# Shaping a minibinder against ThsB

A tryptophan sits in a loop of the target, a Thoeris ThsB TIR-like domain-containing protein, offering its broad ring to a 69-residue minibinder. Structures and changes in binding all come from computer predictions, with nothing measured at the bench.

Target sequence: MTKRQVFFSFHYDNDNWRAGQVRKMGKVDSSSTFSDNDWEEVKEKSESKIKEWIDEQLNKRSCLVVLIGEKTANRKWINYEIKKAYELNKGIVGIYIHKLKNSSGEQDNKGENPFDYLILKGEKLSKNVKCFDSGYSSSKYVYSDIKDNIEDLIEHGIEHKPPTW

Starting binder: QDLRLDEPSLRALAEEFLAAAKDTKSDQEKFDVMAAFLKDHFPGASVFAKIELAQELFSVAIDIVAERQ

Backbone model:
């Protein structure tokens, strides 16, 4: 089985259950993500240690996959992960996950595109990043739709990386 | 890397987590329980290793919850 090594970036506190569902689809080999989260032990780490860890994990991966929930856009560490992936010339894609259910069985509203918040080389990154947004409303069909498309999305992102210098 | 567990151990730990989280109402509450749970079980492990394990545990917990339906 040849699975892409990816880095999932998401709002941990809001979307960890949704991210768990995407990981469970079994289509990619994802290591952990250091998403924006509130663990006291995380808050005790210096920013340089957090960046060092993120850089190390991204260097090992072919693609950054941003899992876009209602609260994902314009988060400090998610922005750092996106910017670093761009600087390292990695694949970058987005997946809207707000229609997957959280642990309480709830769907969220669609959030903003986090790539709109990054101006790189004078241009919004969103112009060069493909995001998959399932057209289904039922979480069951959204899950299957993401599962059926995630590999092709990631291959596209790797083949059509945002321009760098 | 120090916290990579085999499948049976991972599942057993996920069952313990679900018991600890049985009264939680939100993902935020489950996240807070997970943080405390891993701090208690692996006090010497780096926070980065615990975050990686947490994501594996949430994936297994999803399976366990689905099986109980």
């Amino acid at each position: 089985m040849t699975k892409r090594q990816v880095f999932f970036s998401f709002h941990y506190d809001n979307d960890n259950w949704r991210a768990g569902q995407v990981r469970k689809m079994g289509k990619v080999d994802s290591s952990s993500t250091f998403s924006d989260n509130d663990w006291e032990e995380v808050k005790e780490k210096s920013e340089s240690k957090i960046k060092e860890w993120i850089d190390e994990q991204l260097n090992k991966r072919s693609c950054l996959v941003v899992l876009i929930g209602e609260k994902t856009a314009n988060r400090k560490w998610i922005n750092y992960e996106i910017k670093k992936a761009y600087e390292l010339n990695k694949g970058i894609v987005g997946i809207y996950i707000h229609k997957l259910k959280n642990s309480s069985g709830e769907q969220d509203n669609k959030g903003e595109n986090p790539f709109d918040y990054l101006i790189l080389k004078g241009e919004k990154l969103s112009k060069n990043v493909k995001c998959f947004d399932s057209g289904y409303s039922s979480s069951k069909y959204v899950y299957s739709d993401i599962k059926d498309n995630i590999e092709d999305l990631i291959e596209h992102g790797i083949e059509h990386k945002p321009p760098t210098w | 890397q120090d916290l990579r567990l085999d499948e049976p151990s991972l599942r057993a730990l996920a069952e313990e987590f679900l018991a600890a989280a049985k009264d939680t109402k939100s993902d935020q509450e489950k996240f807070d329980v997970m943080a405390a749970f891993l701090k208690d079980h692996f006090p010497g492990a780096s926070v980065f290793a615990k975050i990686e394990l947490a994501q594996e545990l949430f994936s297994v917990a999803i399976d366990i919850v689905a099986e109980r339906q």

That tryptophan is the target's W39, which the binder's second and third helices both touch. The third also runs past the target's W17, G20 and K24, while the second reaches its D13 and S103. Each variant is made from, and compared with, the best design so far.

## The W39 loop and the G20 helix

What does K39→G do in the binder's second helix? Computed binding holds about level, so lysine stays. It only grazes the target's E41, and glycine makes no lasting contact, which suggests that little depends on this side chain.

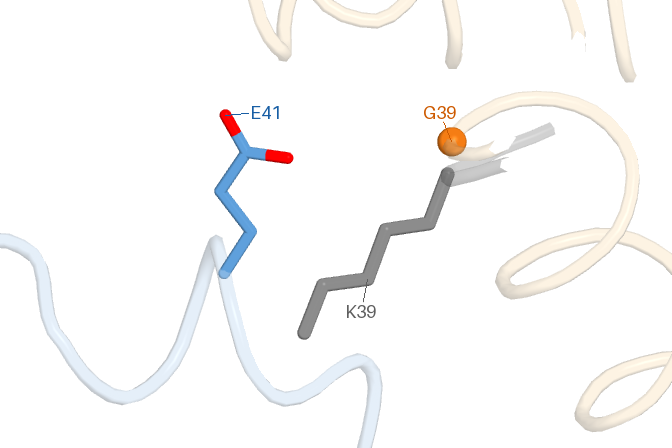
K39→G beside the target's E41, with the old side chain gray, the new one orange and target residues blue. Throughout, dashed lines are the polar contacts of just the one model drawn; only those that persist from model to model count as bonds in the text.

How do I51→L, Q55→L and I62→V fare together in the third helix? Computed binding goes up sharply, and all three carry forward. L51 keeps the target's F34 and W39 and adds Y12. Position 55 trades the target's F10 and S32 for A19 and R23, and the backbones of L51 and L55 hydrogen-bond to Y12. V62 retains the target's W17 and Q21 but leaves G20 and K24. The helix may sit better overall, though no single mutation can take the credit.

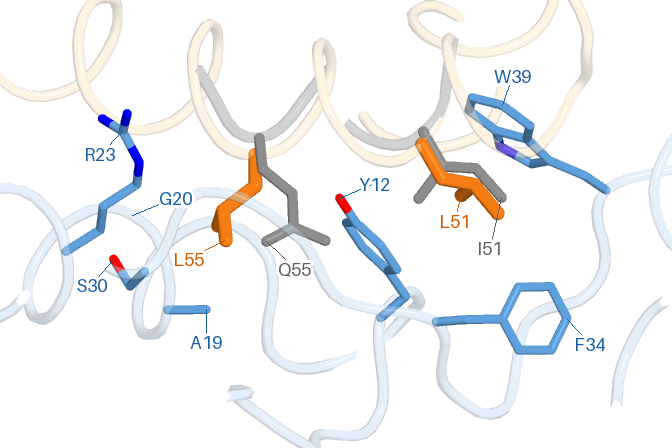
Q55→L and I51→L among the target's Y12, A19, R23, F34 and W39.

What comes of L38→Y in the second helix? Computed binding goes down steeply. Leucine hardly reaches the target's W39, whereas tyrosine rests against it, and the binder's E52 stops packing on the target's S32. The contacts do not explain so large a loss.

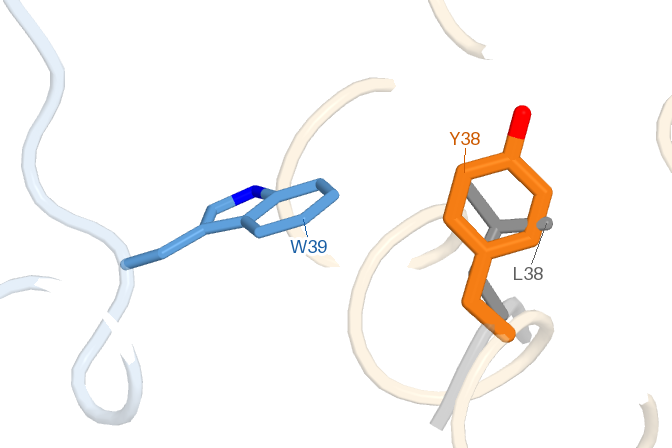
L38→Y next to the target's W39.

What about S59→D, along the third helix? Computed binding goes down a long way, and the variant cannot be placed reliably on the target. Serine lies against the target's G20 and hydrogen-bonds to its backbone. Aspartate is larger and normally cannot donate such a bond, so it may suit this close approach poorly.

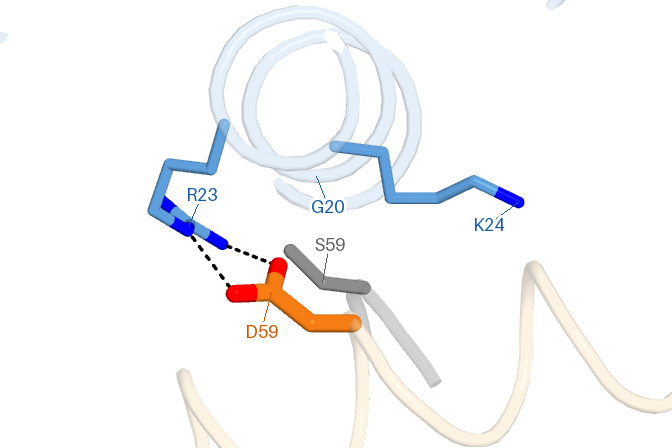
S59→D near the target's G20, R23 and K24.

What happens with L55→I? Computed binding goes down. Isoleucine still touches the target's A19 and R23, but the backbone hydrogen bond to Y12 disappears, as does the binder's F58 contact with that tyrosine. Branching closer to the backbone may shift how the helix sits.

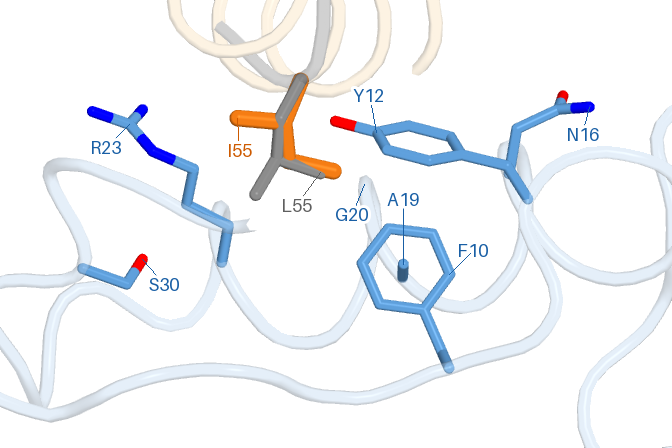
L55→I among the target's F10, Y12, A19 and R23.

## The aromatic patch at F34 and W53

How does the binder take F48→H, L51→Y and F58→Y together? Computed binding goes down heavily. H48 hydrogen-bonds to the target's W53 and Q57 but gives up F34, K45 and I50. Y51 adds hydrogen bonds to the target's S32 and N37, while neither it nor Y58 packs on Y12. The new polar bonds may not repay the lost nonpolar packing, but the mutations cannot be judged separately.

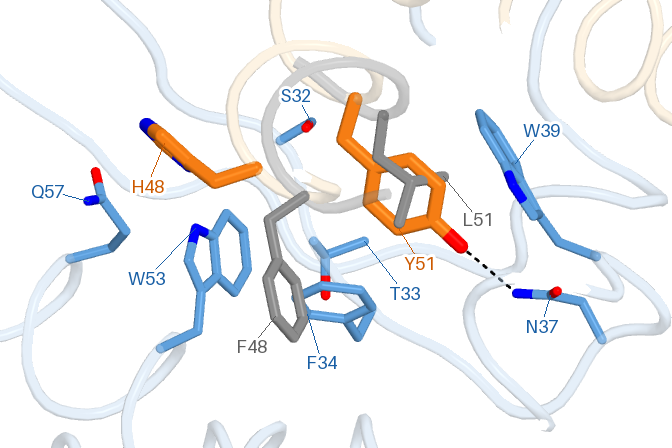
L51→Y and F48→H near the target's S32, F34, N37, W39, W53 and Q57.

And K30→R with F48→I and L51→M? Here too, computed binding goes down by a wide margin. R30 keeps the target's S103 but loses W17, I48 holds only W53, and M51 preserves leucine's contacts while adding N37. Reduced coverage by the binder's residues 30 and 48 is a plausible cause, though neither is tested alone.

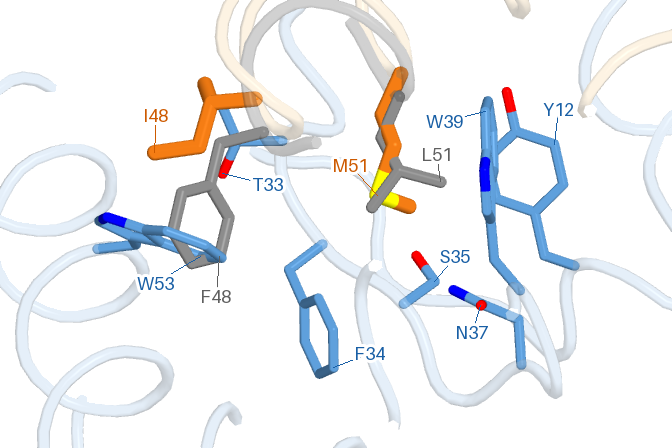
L51→M and F48→I near the target's Y12, F34, N37, W39 and W53.

## From K24 back to Y12

What does D63→E change, late in the third helix? Computed binding barely moves. Aspartate forms a salt bridge with the target's K24, and the longer glutamate keeps the contact without the bridge.

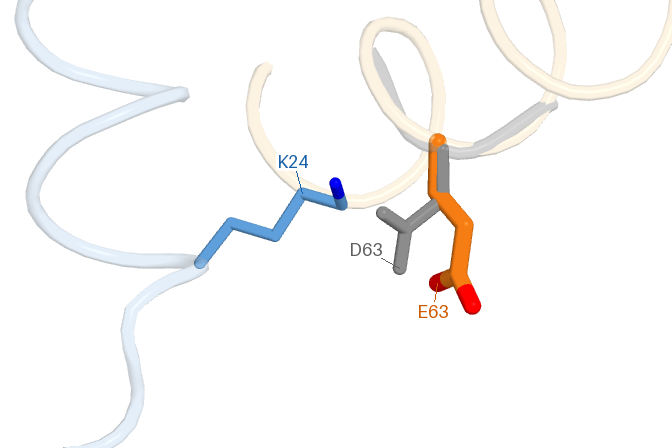
D63→E beside the target's K24.

What if D63→N removes the charge? Again computed binding is about the same, and aspartate stays. Asparagine also touches the target's K24 without a salt bridge, so that pairing seems to add little, as is common where water competes for charges.

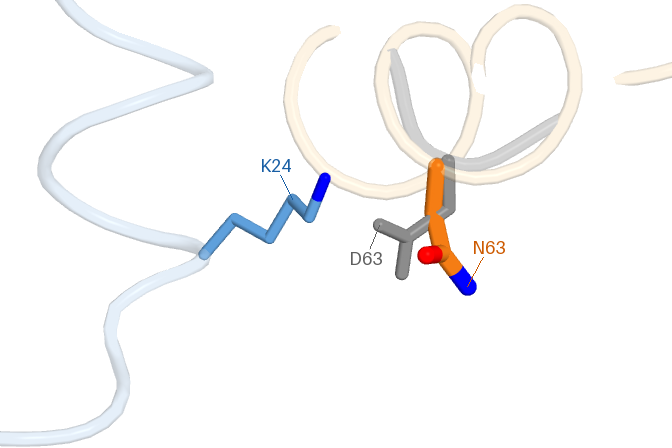
D63→N beside the target's K24.

What follows from L51→S? Computed binding is essentially unchanged, and leucine is retained. Serine keeps the backbone hydrogen bond to the target's Y12 but loses the packing on Y12, F34 and W39. That packing appears dispensable, hinting that the earlier three-mutation gain owed more to the binder's position 55 or 62.

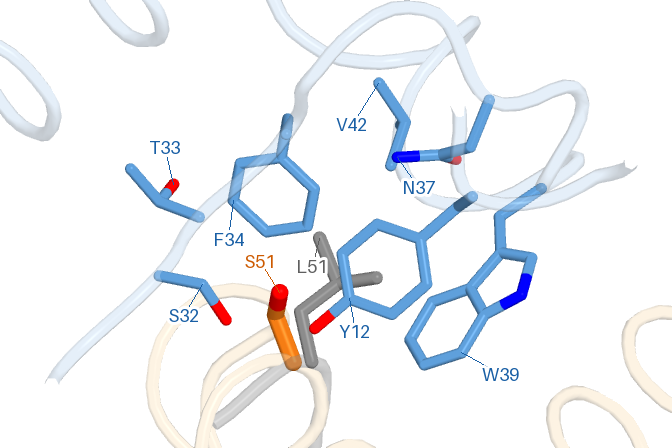
L51→S facing the target's Y12, F34 and W39.

How does F58→L turn out? Computed binding goes down. Leucine still meets the target's N16 and W17 but no longer Y12. The binder also loses hydrogen bonds from K30, L55 and S59 to the target's S103, Y12 and G20, respectively. The phenylalanine ring may brace the helix by spanning Y12 and W17.

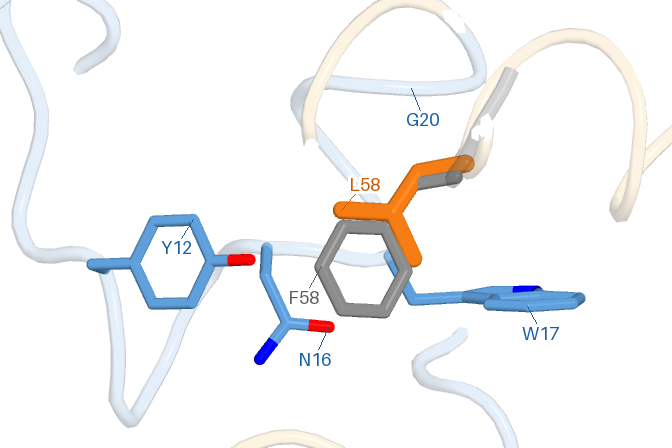
F58→L among the target's Y12, N16, W17 and G20.

## Around D13 and R23

What does Q28→K do near the start of the second helix? Computed binding goes up, and this variant becomes the best design so far. Lysine keeps glutamine's contact with the target's D13, and their backbones now share a hydrogen bond. The binder's D27 also gains packing on the target's N16 and a bond to the W17 backbone. A positive charge may suit the target's acidic D13 and D38, although no salt bridge appears.

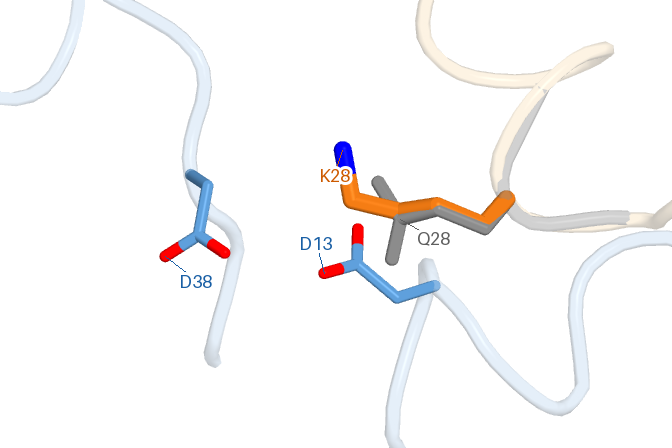
Q28→K near the target's D13 and D38.

What is the effect of combining A35→P, E56→L and D63→Y? Computed binding goes down markedly. The new residues still touch the target's W39, R23 and K24, respectively, but the salt bridges to R23 and K24 are gone. Since the K24 bridge was expendable earlier, suspicion falls on losing the R23 bridge, on proline distorting the second helix, or on tyrosine's bulk.

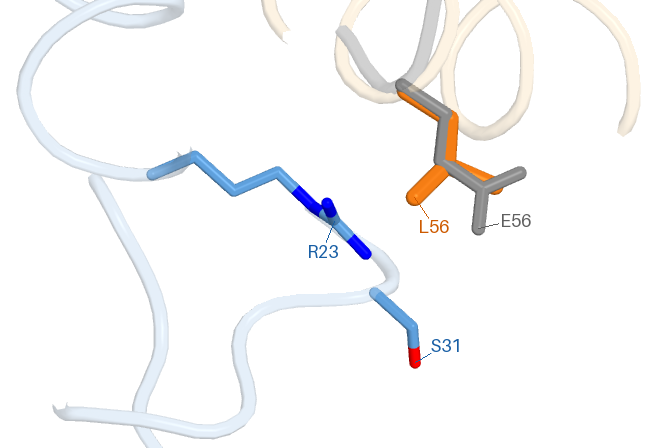
E56→L beside the target's R23 and S31.

What happens when F31→G strips a ring from the second helix? Computed binding goes up, and glycine carries forward. Phenylalanine packed on the target's Y12, D13, N37 and W39, whereas glycine makes only a backbone hydrogen bond to Y12. The binder's L51 loses its own bond to Y12, and its D32 comes near the like-charged D13 of the target. Perhaps removing the ring lets the helix settle closer, but the contacts alone do not explain the gain.

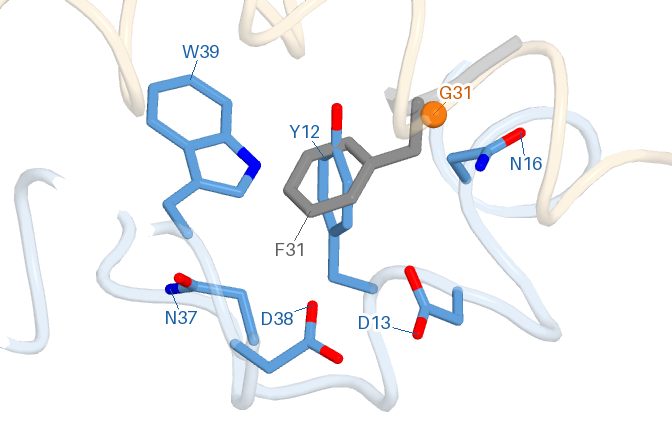
F31→G among the target's Y12, D13, N37 and W39.

## Beside S32, W39 and K24

What does reversing a charge with E52→R bring? Computed binding stays roughly where it was, so glutamate remains. It hydrogen-bonds to the target's S32 and rests on W53, while arginine touches only the target's S31. Those glutamate contacts seem replaceable.

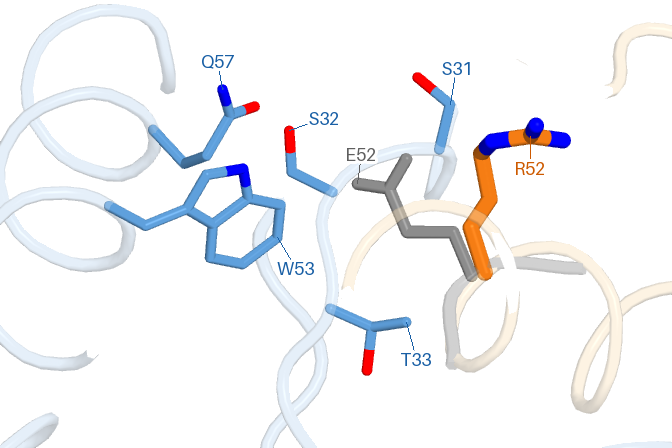
E52→R near the target's S31, S32 and W53.

How about A35→L in the second helix? Computed binding shows no clear change, and alanine stays. Leucine adds the target's Y12 to the existing W39 contact, but the binder's A54 loses W39 and its L51 loses N37. These shifts may cancel.

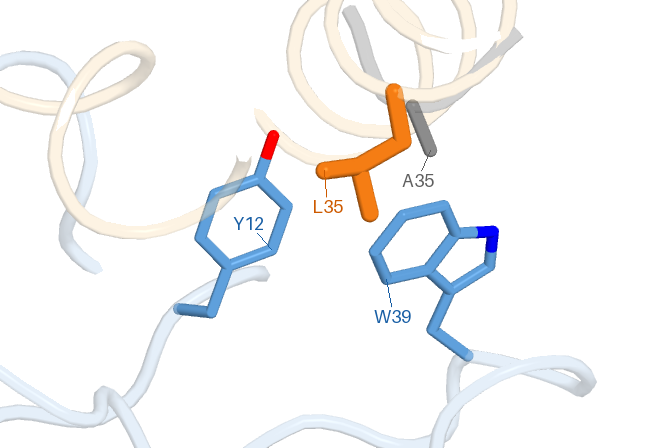
A35→L near the target's Y12 and W39.

What does D63→E do now that the binder carries K28 and G31? Computed binding is again about level, so the mutation is not kept. As before, glutamate touches the target's K24 without aspartate's salt bridge.

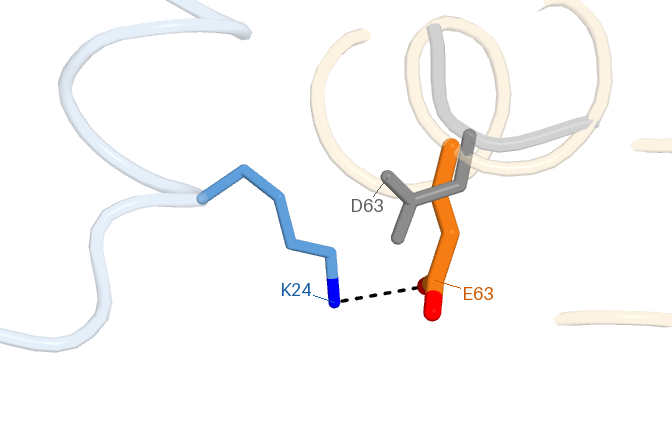
D63→E beside the target's K24.

## What this target wants

The best design overall carries Q28→K, F31→G, I51→L, Q55→L and I62→V. Its computed binding is far above the starting binder's, and its interface is predicted with confidence.

Final binder: QDLRLDEPSLRALAEEFLAAAKDTKSDKEKGDVMAAFLKDHFPGASVFAKLELALELFSVAVDIVAERQ

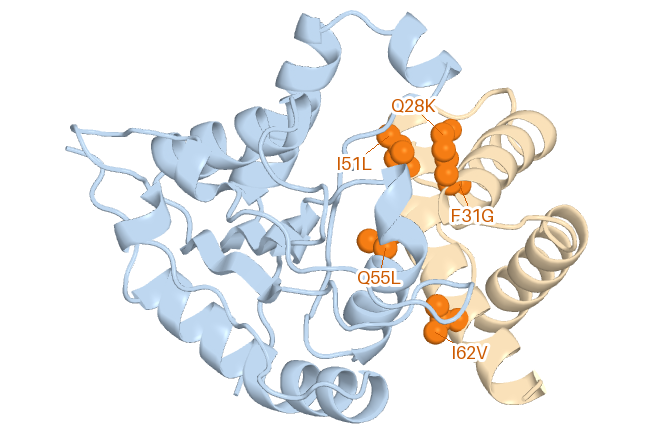
The final complex, with the target pale blue, the binder pale orange and side chains that differ from the start as orange spheres.

The predictions favor a closely fitted third helix. The binder's L55 lies on the target's A19 and R23, its aromatic F58 spans Y12 and W17, and its small S59 bonds to the G20 backbone. On the second helix they favor lysine at 28, beside the target's D13, and glycine at 31, near its Y12.

Support is less direct for the binder's F48 on the target's F34 and W53, K30 on W17 and S103, E56 paired with R23, and V62 on W17, since these changed only in groups. The binder's positions 35, 39, 51, 52 and 63 each accept at least one substitution with little predicted effect.

The predictions argue against tyrosine at binder position 38, isoleucine at 55, leucine at 58 and aspartate at 59. They appear to favor a good fit along the target's Y12-to-R23 stretch over extra bulk against its W39.